The target is the START domain-containing coenzyme Q-binding protein COQ10 from Psittacicella, possibly a single domain of it: MIIEYTLEVPFTCEQMFNLVADYNEYPNFIEACSGAKTYKQEGNAVIAELEMSFLQFKKSFSTLTTFYPYNKITMELVEGPFDRLQGYWLFTQVDDKTTLITLYIDYEFSGIIGMIVGTPFKKTMQSMADSFVKRAHEKYKPGEICKK

The starting design is a 78-residue minibinder: NAIEALLMKARMLIRVLRRMGSKNAKEAIEALEEVMEYVKEKMEEAEEEEEEEEEEEELERKMNMAFFFVILILSSKN

Structure prediction before any mutation:
Amino acid sequence: MIIEYTLEVPFTCEQMFNLVADYNEYPNFIEACSGAKTYKQEGNAVIAELEMSFLQFKKSFSTLTTFYPYNKITMELVEGPFDRLQGYWLFTQVDDKTTLITLYIDYEFSGIIGMIVGTPFKKTMQSMADSFVKRAHEKYKPGEICKK
Amino acid sequence: NAIEALLMKARMLIRVLRRMGSKNAKEAIEALEEVMEYVKEKMEEAEEEEEEEEEEEELERKMNMAFFFVILILSSKN
Repeated sequence: MIIEYTLEVPFTCEQMFNLVADYNEYPNFIEACSGAKTYKQEGNAVIAELEMSFLQFKKSFSTLTTFYPYNKITMELVEGPFDRLQGYWLFTQVDDKTTLITLYIDYEFSGIIGMIVGTPFKKTMQSMADSFVKRAHEKYKPGEICKK
Repeated sequence: NAIEALLMKARMLIRVLRRMGSKNAKEAIEALEEVMEYVKEKMEEAEEEEEEEEEEEELERKMNMAFFFVILILSSKN
């Protein structure tokens, strides 16, 4: 099953890449994220764990995340709820002031449960992408480019 | 409405989880039942006040997050 979500934002690829790459900051602005840590780092890849909290429930998941500055971040579920989950963020410069952000997720969750939770899962991933855009507007000035 | 559709999905998911019978399935049912109760209470309060649209969007986000947590719970090693 495929989730693809695309946004144009008035920020640079570097700005948006750095926001998404800084998973240790997620608890400060991603709803339900209560913690983050790095288990292992090897070159341009990390195994990162995110702790999620909702009501009295706390659950964690881990990803293998690979960074390609400033255009791509790939992620693959190391341990978690899916038979398969892999994806990436793309950051494409559209013009001097504008970046196209793409979130792509290819996932499989087996059986009838996957049919029930698929749309809610898609909505949650889109909401997470929107949280990065909101954070960018809080942290950066639109259209400001430092190129020399 | 979108909240009623999400509540119906939650009821369907609970029936599937009951047939599984695992410890994780029971925990997932608890999460769903708790959020459903919260959502129903908030919908009743919103009907008495004219703030329905903003409340509905927030409740939709909570329901979608609950479904995400069902996924996390079912994969838990505990």

The site combines target strands bearing Met52, Phe54, Phe57 and Lys59 with a helical surface bearing Ile113, Ile116, Pro120 and Phe121. Target loops add Glu31 and Glu79. The binder's first helix meets the isoleucines, its second lies against Phe54 and Phe57, and its third spans both surfaces. All structures here are computed, and all outcomes are predicted from them rather than measured. Each trial is compared with the reference, the best design so far.

Trial 1 makes the binder swaps p.Lys9Arg/p.Met65Gln/p.Leu74Thr. Lys9 grazes target Ile116, while in the third helix Met65 rests on target Ala32 and Phe54, and Leu74 on Ile113. Predicted affinity is much lower, so the start remains the reference. Gln65 hydrogen-bonds to target Glu31 but leaves Ala32, and Thr74 hardly reaches Ile113. Polar side chains probably suit these nonpolar patches poorly.

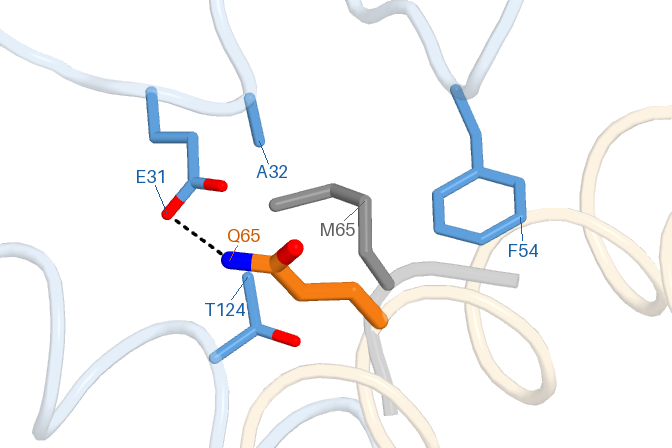
The swap p.Met65Gln, old side chain gray and new orange, with target Glu31, Ala32 and Phe54 in blue. Throughout, dashed lines are the polar contacts of just the one model drawn; only those that persist from model to model count as bonds in the text.

Trial 2 tests p.Ala31Leu/p.Phe67Ile/p.Ile71His. Binder Ala31 touches target Phe57, Phe67 covers target Pro120, and Ile71 sits among target Pro81, Phe82, Val117 and Phe121. The set is predicted to be deleterious and is dropped. Leu31 and Ile67 add contacts, but His71 leaves both phenylalanines and hydrogen-bonds to the Pro81 backbone. Burying its polar ring may be costly.

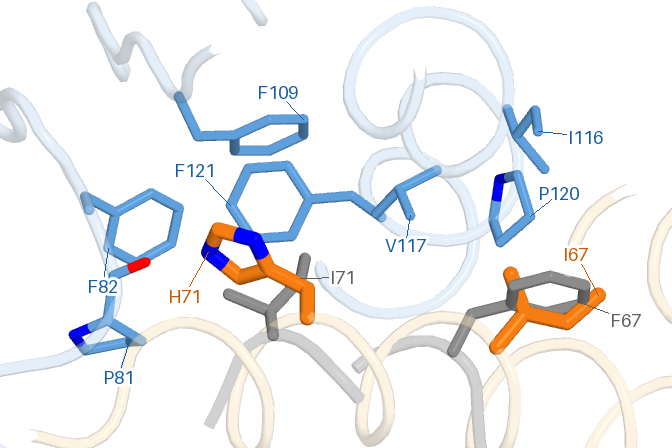
The swaps p.Ile71His/p.Phe67Ile beside target Pro81, Val117 and Pro120.

In trial 3, p.Glu34Ile/p.Asn64Ile/p.Ser75Val replaces residues that respectively hydrogen-bond to target Gln56, form a backbone hydrogen bond with Thr124, and touch Gly80 and Pro81. The change is predicted to be neutral, and the reference stands. The new side chains reach target Phe57, Lys123 and Phe82, so added packing may just offset the lost hydrogen bonds.

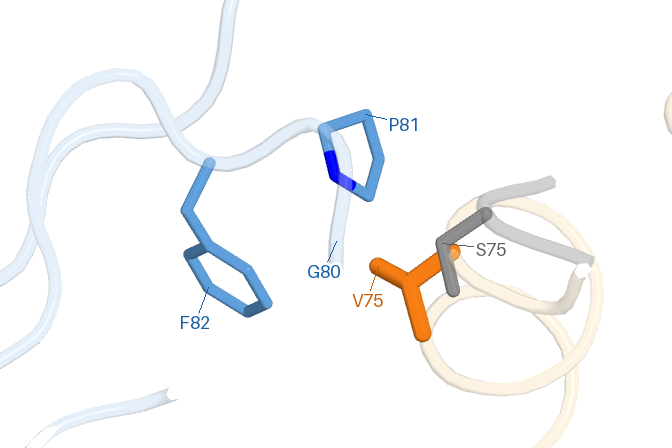
The swap p.Ser75Val beside target Gly80, Pro81 and Phe82.

Trial 4 introduces p.Lys9Glu/p.Glu27Arg/p.Lys77Phe. Lys9 lies near target Ile116, while Glu27 and Lys77 form salt bridges with target Lys59 and Glu79. The swaps are expected to reduce affinity sharply and are discarded. The complex cannot be modeled reliably, so the new contacts are unknown, though removing both charge pairs is a plausible cause.

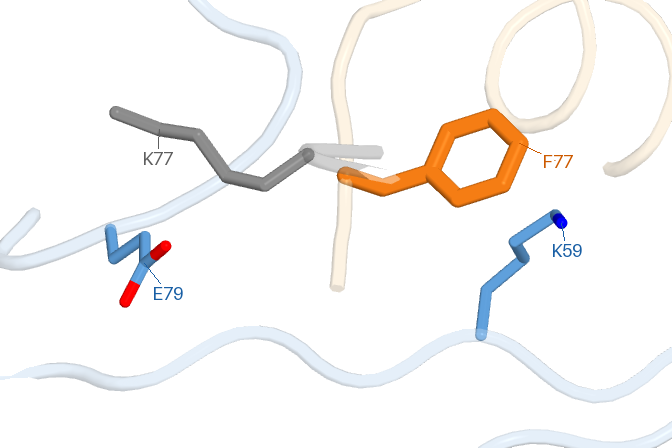
The swap p.Lys77Phe with target Lys59 and Glu79.

Trial 5 is p.Val16Met/p.Phe67Met/p.Phe68Tyr. Val16 meets target Ile112 and Ile113, Phe67 meets target Pro120, and Phe68 nestles against target Met52, Phe121 and Thr124. Predicted affinity is lower, and nothing is kept. Both new methionines preserve the old contacts, while Tyr68 trades target Met52 for Met125. Its hydroxyl may be unwelcome in this largely nonpolar pocket.

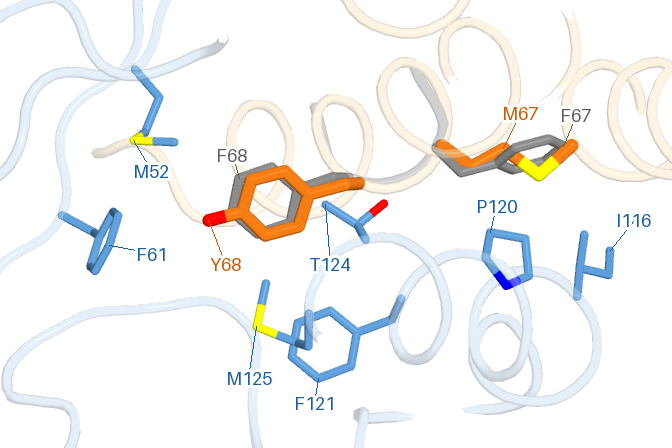
The swaps p.Phe68Tyr/p.Phe67Met near target Met52, Pro120, Phe121 and Met125.

Trial 6 applies p.Ala31Leu/p.Val35Ser/p.Phe69Met. In the second helix, Ala31 and Val35 touch target Phe57 and Phe54 respectively. Phe69, in the third, lies across both, as well as target Met52, Ser53 and Lys59. The combination is predicted to be beneficial and becomes the reference. Leu31 stays on Phe57, Ser35 only brushes Phe54, and Met69 exchanges target Ser53 for Lys58. Flexible methionine may let the helices settle against the strands, although no swap is isolated.

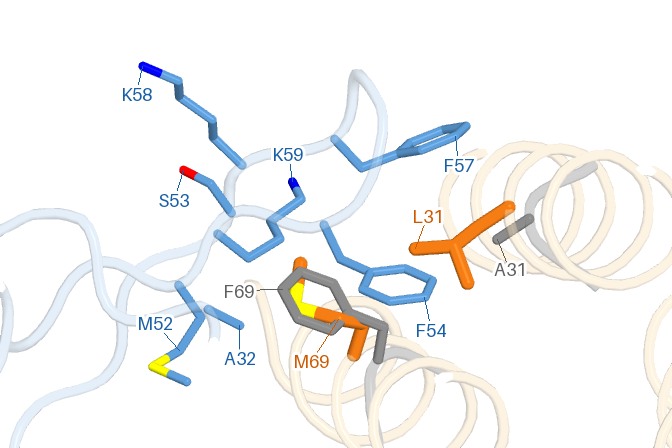
The swaps p.Phe69Met/p.Ala31Leu against target Met52, Phe54 and Phe57.

Trial 7 pairs p.Lys9Arg/p.Leu31Ala. In the new reference, Lys9 hydrogen-bonds to the backbone of target Ile116, and Leu31 leans on target Phe57. Predicted affinity is about the same, so neither swap is retained. Arg9 keeps the bond and adds packing against target Ile116 and Pro120, while Ala31 still reaches Phe57. Leucine may be dispensable here, unless the two effects cancel.

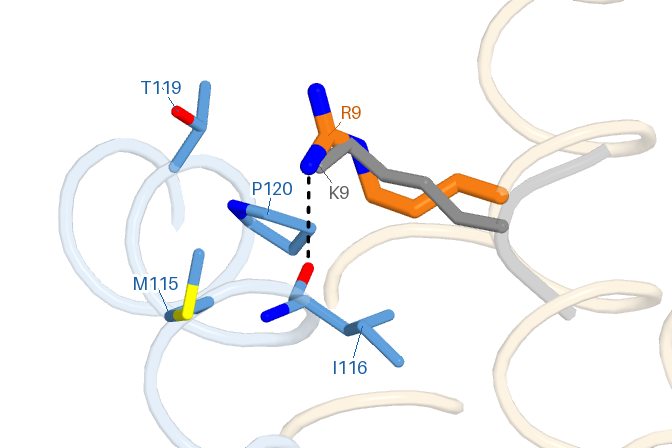
The swap p.Lys9Arg beside target Ile116 and Pro120.

Trial 8 examines p.Lys9Ile/p.Lys62Glu/p.Phe68Tyr. Lys9 bonds to target Ile116, Lys62 forms a salt bridge with target Glu31, and Phe68 occupies its pocket by target Phe121. The set is predicted to be strongly deleterious and is rejected. Tyr68 keeps the pocket contacts, but Ile9 loses the hydrogen bond. Glu62 faces a like charge, and binder Arg61 also loses its bridge to Glu31, so repulsion probably contributes.

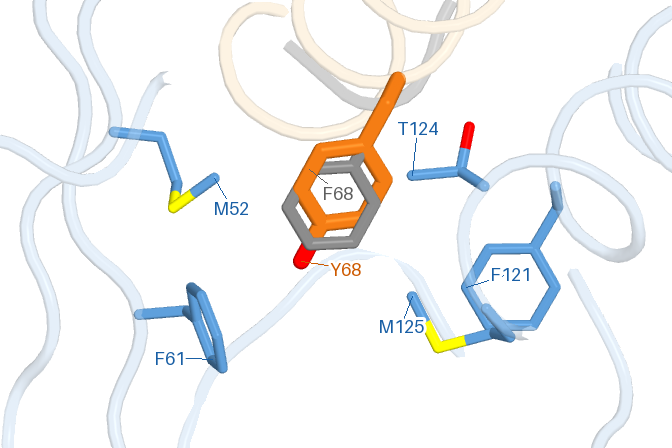
The swap p.Phe68Tyr among target Met52, Phe61, Phe121 and Met125.

In trial 9, p.Met12Phe/p.Ser35Asp alters a methionine lying on target Ile116 and a serine skimming target Phe54 and Leu55. Affinity is expected to stay roughly level, leaving the reference in place. Phe12 extends to target Ile112, and Asp35 rests on Phe54. These positions appear tolerant, but the extra contacts bring no evident gain.

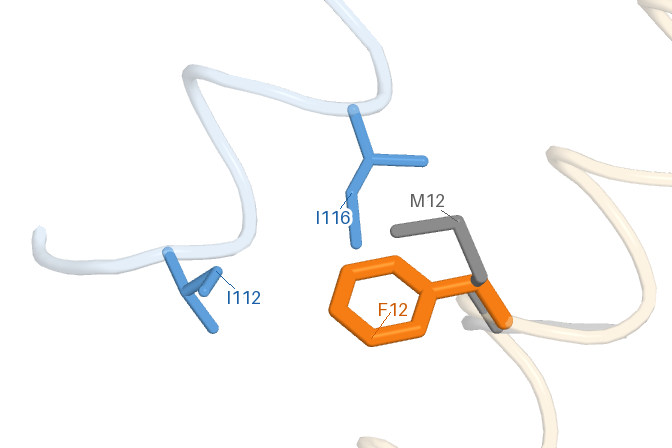
The swap p.Met12Phe with target Ile112 and Ile116.

Trial 10 makes p.Lys9Val/p.Met12Gly/p.Ser76Trp. Lys9 and Met12 both engage target Ile116, and Ser76, in the binder's tail, grazes target Lys59. Predicted affinity falls, and the swaps are set aside. Trp76 finds target Ser60, but Val9 touches Ile116 without a hydrogen bond and Gly12 scarcely reaches it. That hold probably loosens, and glycine may also destabilize the helix.

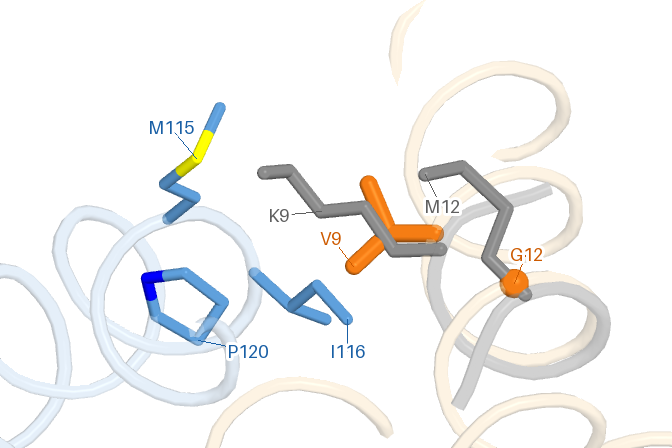
The swaps p.Lys9Val/p.Met12Gly near target Met115, Ile116 and Pro120.

Trial 11 changes the third helix with p.Met65Ile/p.Ser75Met. Met65 contacts target Ala32 and Phe54, whereas Ser75 merely skirts the target loop from Glu79 to Pro81. The pair is expected to enhance affinity and is carried forward. Ile65 keeps both contacts and adds target Glu31, while Met75 reaches target Leu77, Pro81 and Phe82. The longer side chain plausibly fills space that serine leaves empty, though either swap could supply the gain.

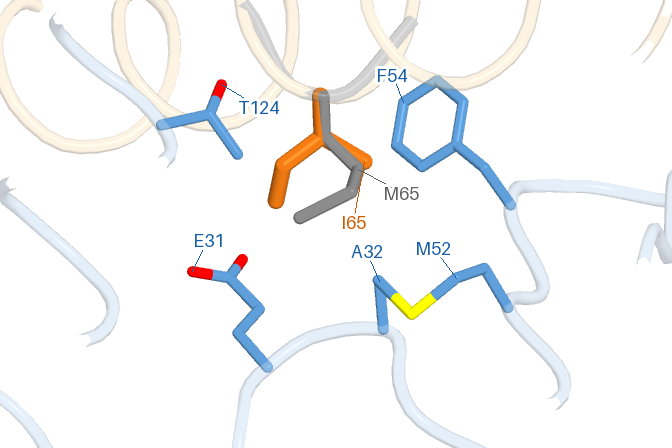
The swap p.Met65Ile beside target Glu31, Ala32 and Phe54.

Trial 12 tests p.Glu34Lys/p.Phe67Asn. Glu34 hydrogen-bonds to target Gln56 and touches Phe57, while binder Phe67 covers target Pro120. The result is predicted to be deleterious, so the reference holds. Lys34 loses the bond, and Asn67 offers Pro120 a small polar surface in place of a ring. Contacts with target Ile113 and Ile116 also disappear, suggesting a wider loosening.

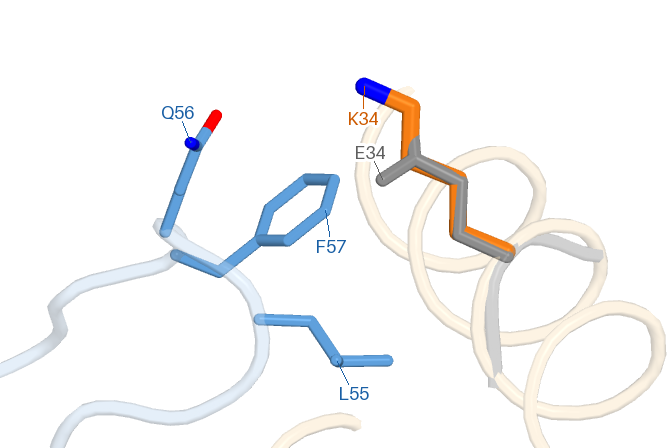
The swap p.Glu34Lys with target Leu55, Gln56 and Phe57.

Trial 13 alters the binder's ends with p.Ala2Pro/p.Lys77Pro. Ala2 has no lasting partner, and Lys77 pairs with target Glu79. The swaps are predicted to be neutral and are not adopted. Neither proline keeps contact with the target, which suggests that this terminal salt bridge matters little.

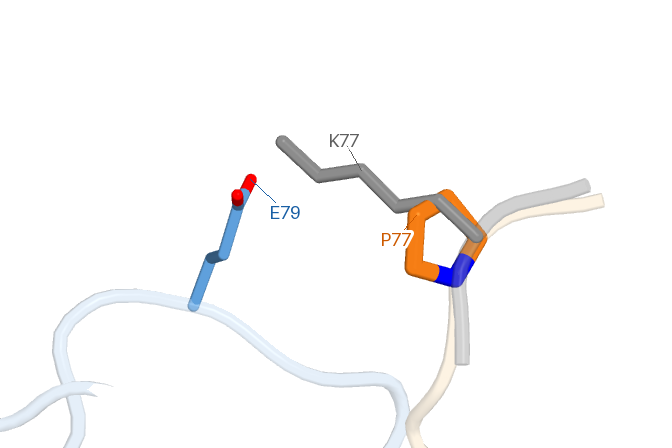
The swap p.Lys77Pro with target Glu79.

In trial 14, p.Leu13Arg/p.Lys62Arg replaces a leucine seated on target Ile113 and Ile116 and the lysine paired with target Glu31. Predicted affinity is far lower, and both swaps are dropped. Arg13 leaves Ile113 and bonds to the Ile116 backbone, while binder Lys9 loses its own bond there. Arg62 forms no salt bridge despite its charge. Both disrupted packing and the lost pairing may contribute.

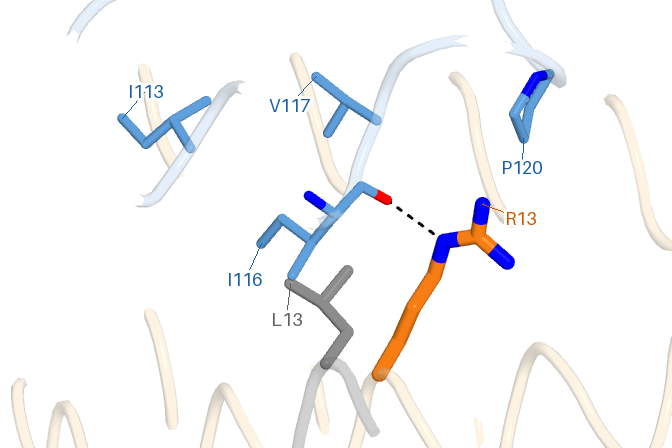
The swap p.Leu13Arg beside target Ile113, Ile116 and Val117.

Trial 15 combines p.Lys9Tyr/p.Ser35Met/p.Phe67Leu. The old residues respectively bond to target Ile116, brush Phe54 and cover Pro120. The set is expected to reduce affinity and is not kept. Met35 settles on Phe54 as binder Lys62 and Ile65 leave it, Leu67 stays on Pro120, and Tyr9 loses the backbone bond. That loss, or removal of the ring at position 67, may explain the decline.

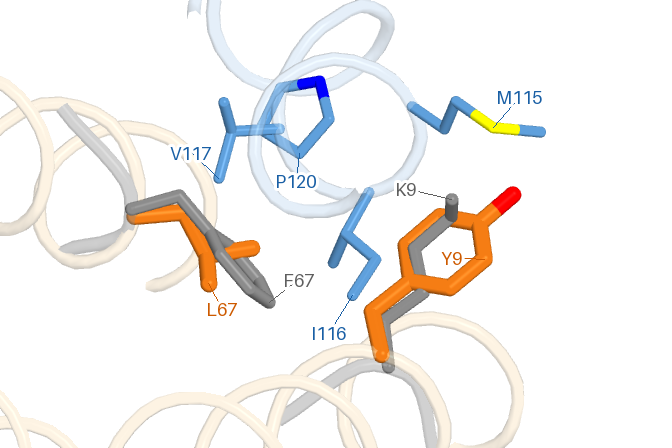
The swaps p.Phe67Leu/p.Lys9Tyr near target Ile116, Val117 and Pro120.

Trial 16 is p.Lys9Arg/p.Glu34Ala. Lys9 bonds to the target Ile116 backbone, and Glu34 engages target Gln56 and Phe57. Predicted affinity is higher, making this the reference. Arg9 keeps the bond and also lies against target Ile116 and Pro120, while Ala34 retains only Phe57. Arginine's broader contact may help, but it also appears in the neutral trial 7, so the accompanying swap or the background probably matters.

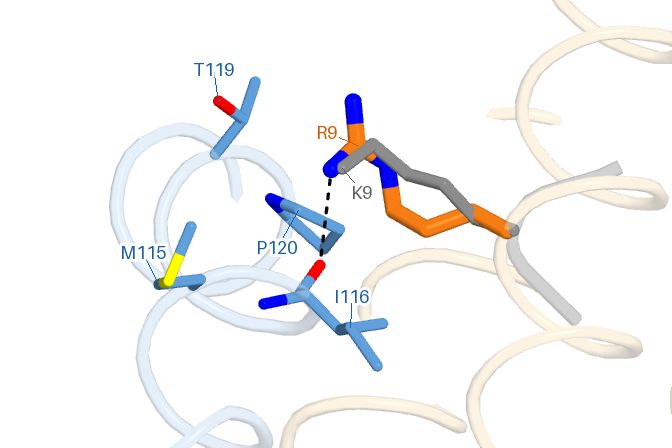
The swap p.Lys9Arg with target Met115, Ile116, Thr119 and Pro120.

Trial 17 introduces p.Glu30Arg/p.Glu37Arg/p.Phe67His. Glu30 touches target Phe57, Glu37 has no consistent partner, and Phe67 covers target Pro120. The swaps are predicted to be deleterious and are discarded. Arg30 and His67 keep the same partners and Arg37 gains none, so these contacts do not explain the result.

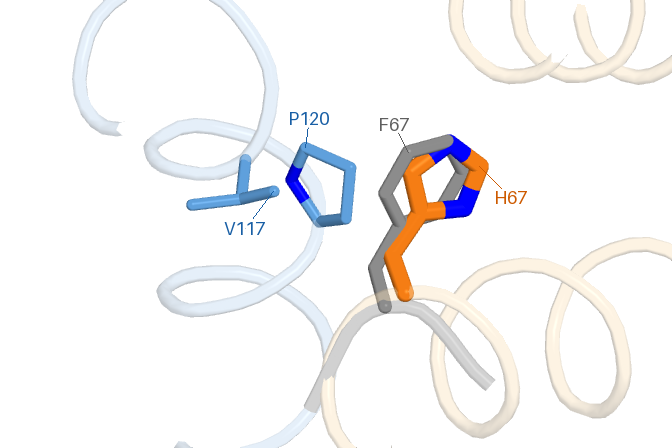
The swap p.Phe67His beside target Val117 and Pro120.

The best design carries p.Lys9Arg/p.Ala31Leu/p.Glu34Ala/p.Val35Ser/p.Met65Ile/p.Phe69Met/p.Ser75Met, and its predicted affinity is far higher than that of the start: NAIEALLMRARMLIRVLRRMGSKNAKEAIELLEASMEYVKEKMEEAEEEEEEEEEEEELERKMNIAFFMVILILMSKN

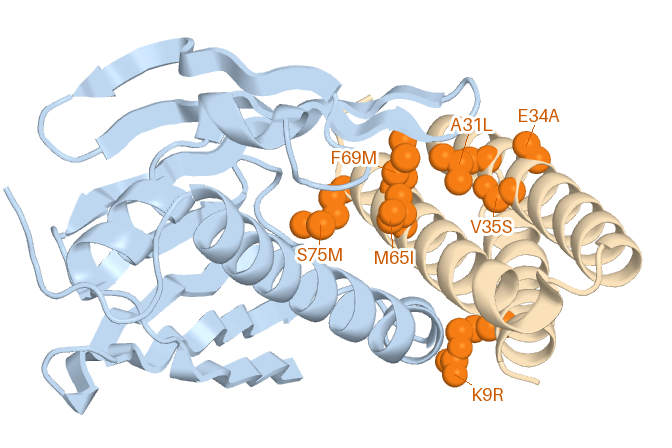
The final complex, target pale blue and binder pale orange, with side chains that differ from the start as orange spheres.

For this target, the predictions favor a hydrophobic third helix. Binder Phe68, Ile71 and Leu72 fill the region around target Met52, Phe61 and Phe121, and binder Phe67 covers target Pro120. Isoleucine suits position 65, and methionine suits both 69, on the target strands, and 75, reaching toward target Leu77 and Phe109. In the first helix, they favor nonpolar residues at 12, 13 and 16 against the target isoleucines, with Arg9 donating a hydrogen bond to the target Ile116 backbone. Binder Arg61 and Lys62 complement target Glu31, while binder positions 31, 34, 35 and 77 appear more tolerant.

The predictions disfavor polar or charged residues at binder positions 13, 65, 71 and 74, tyrosine at 68, replacement of Lys62 or Phe67, and anything tried at 9 other than lysine or arginine. Because swaps always come in groups, each of these preferences is an inference.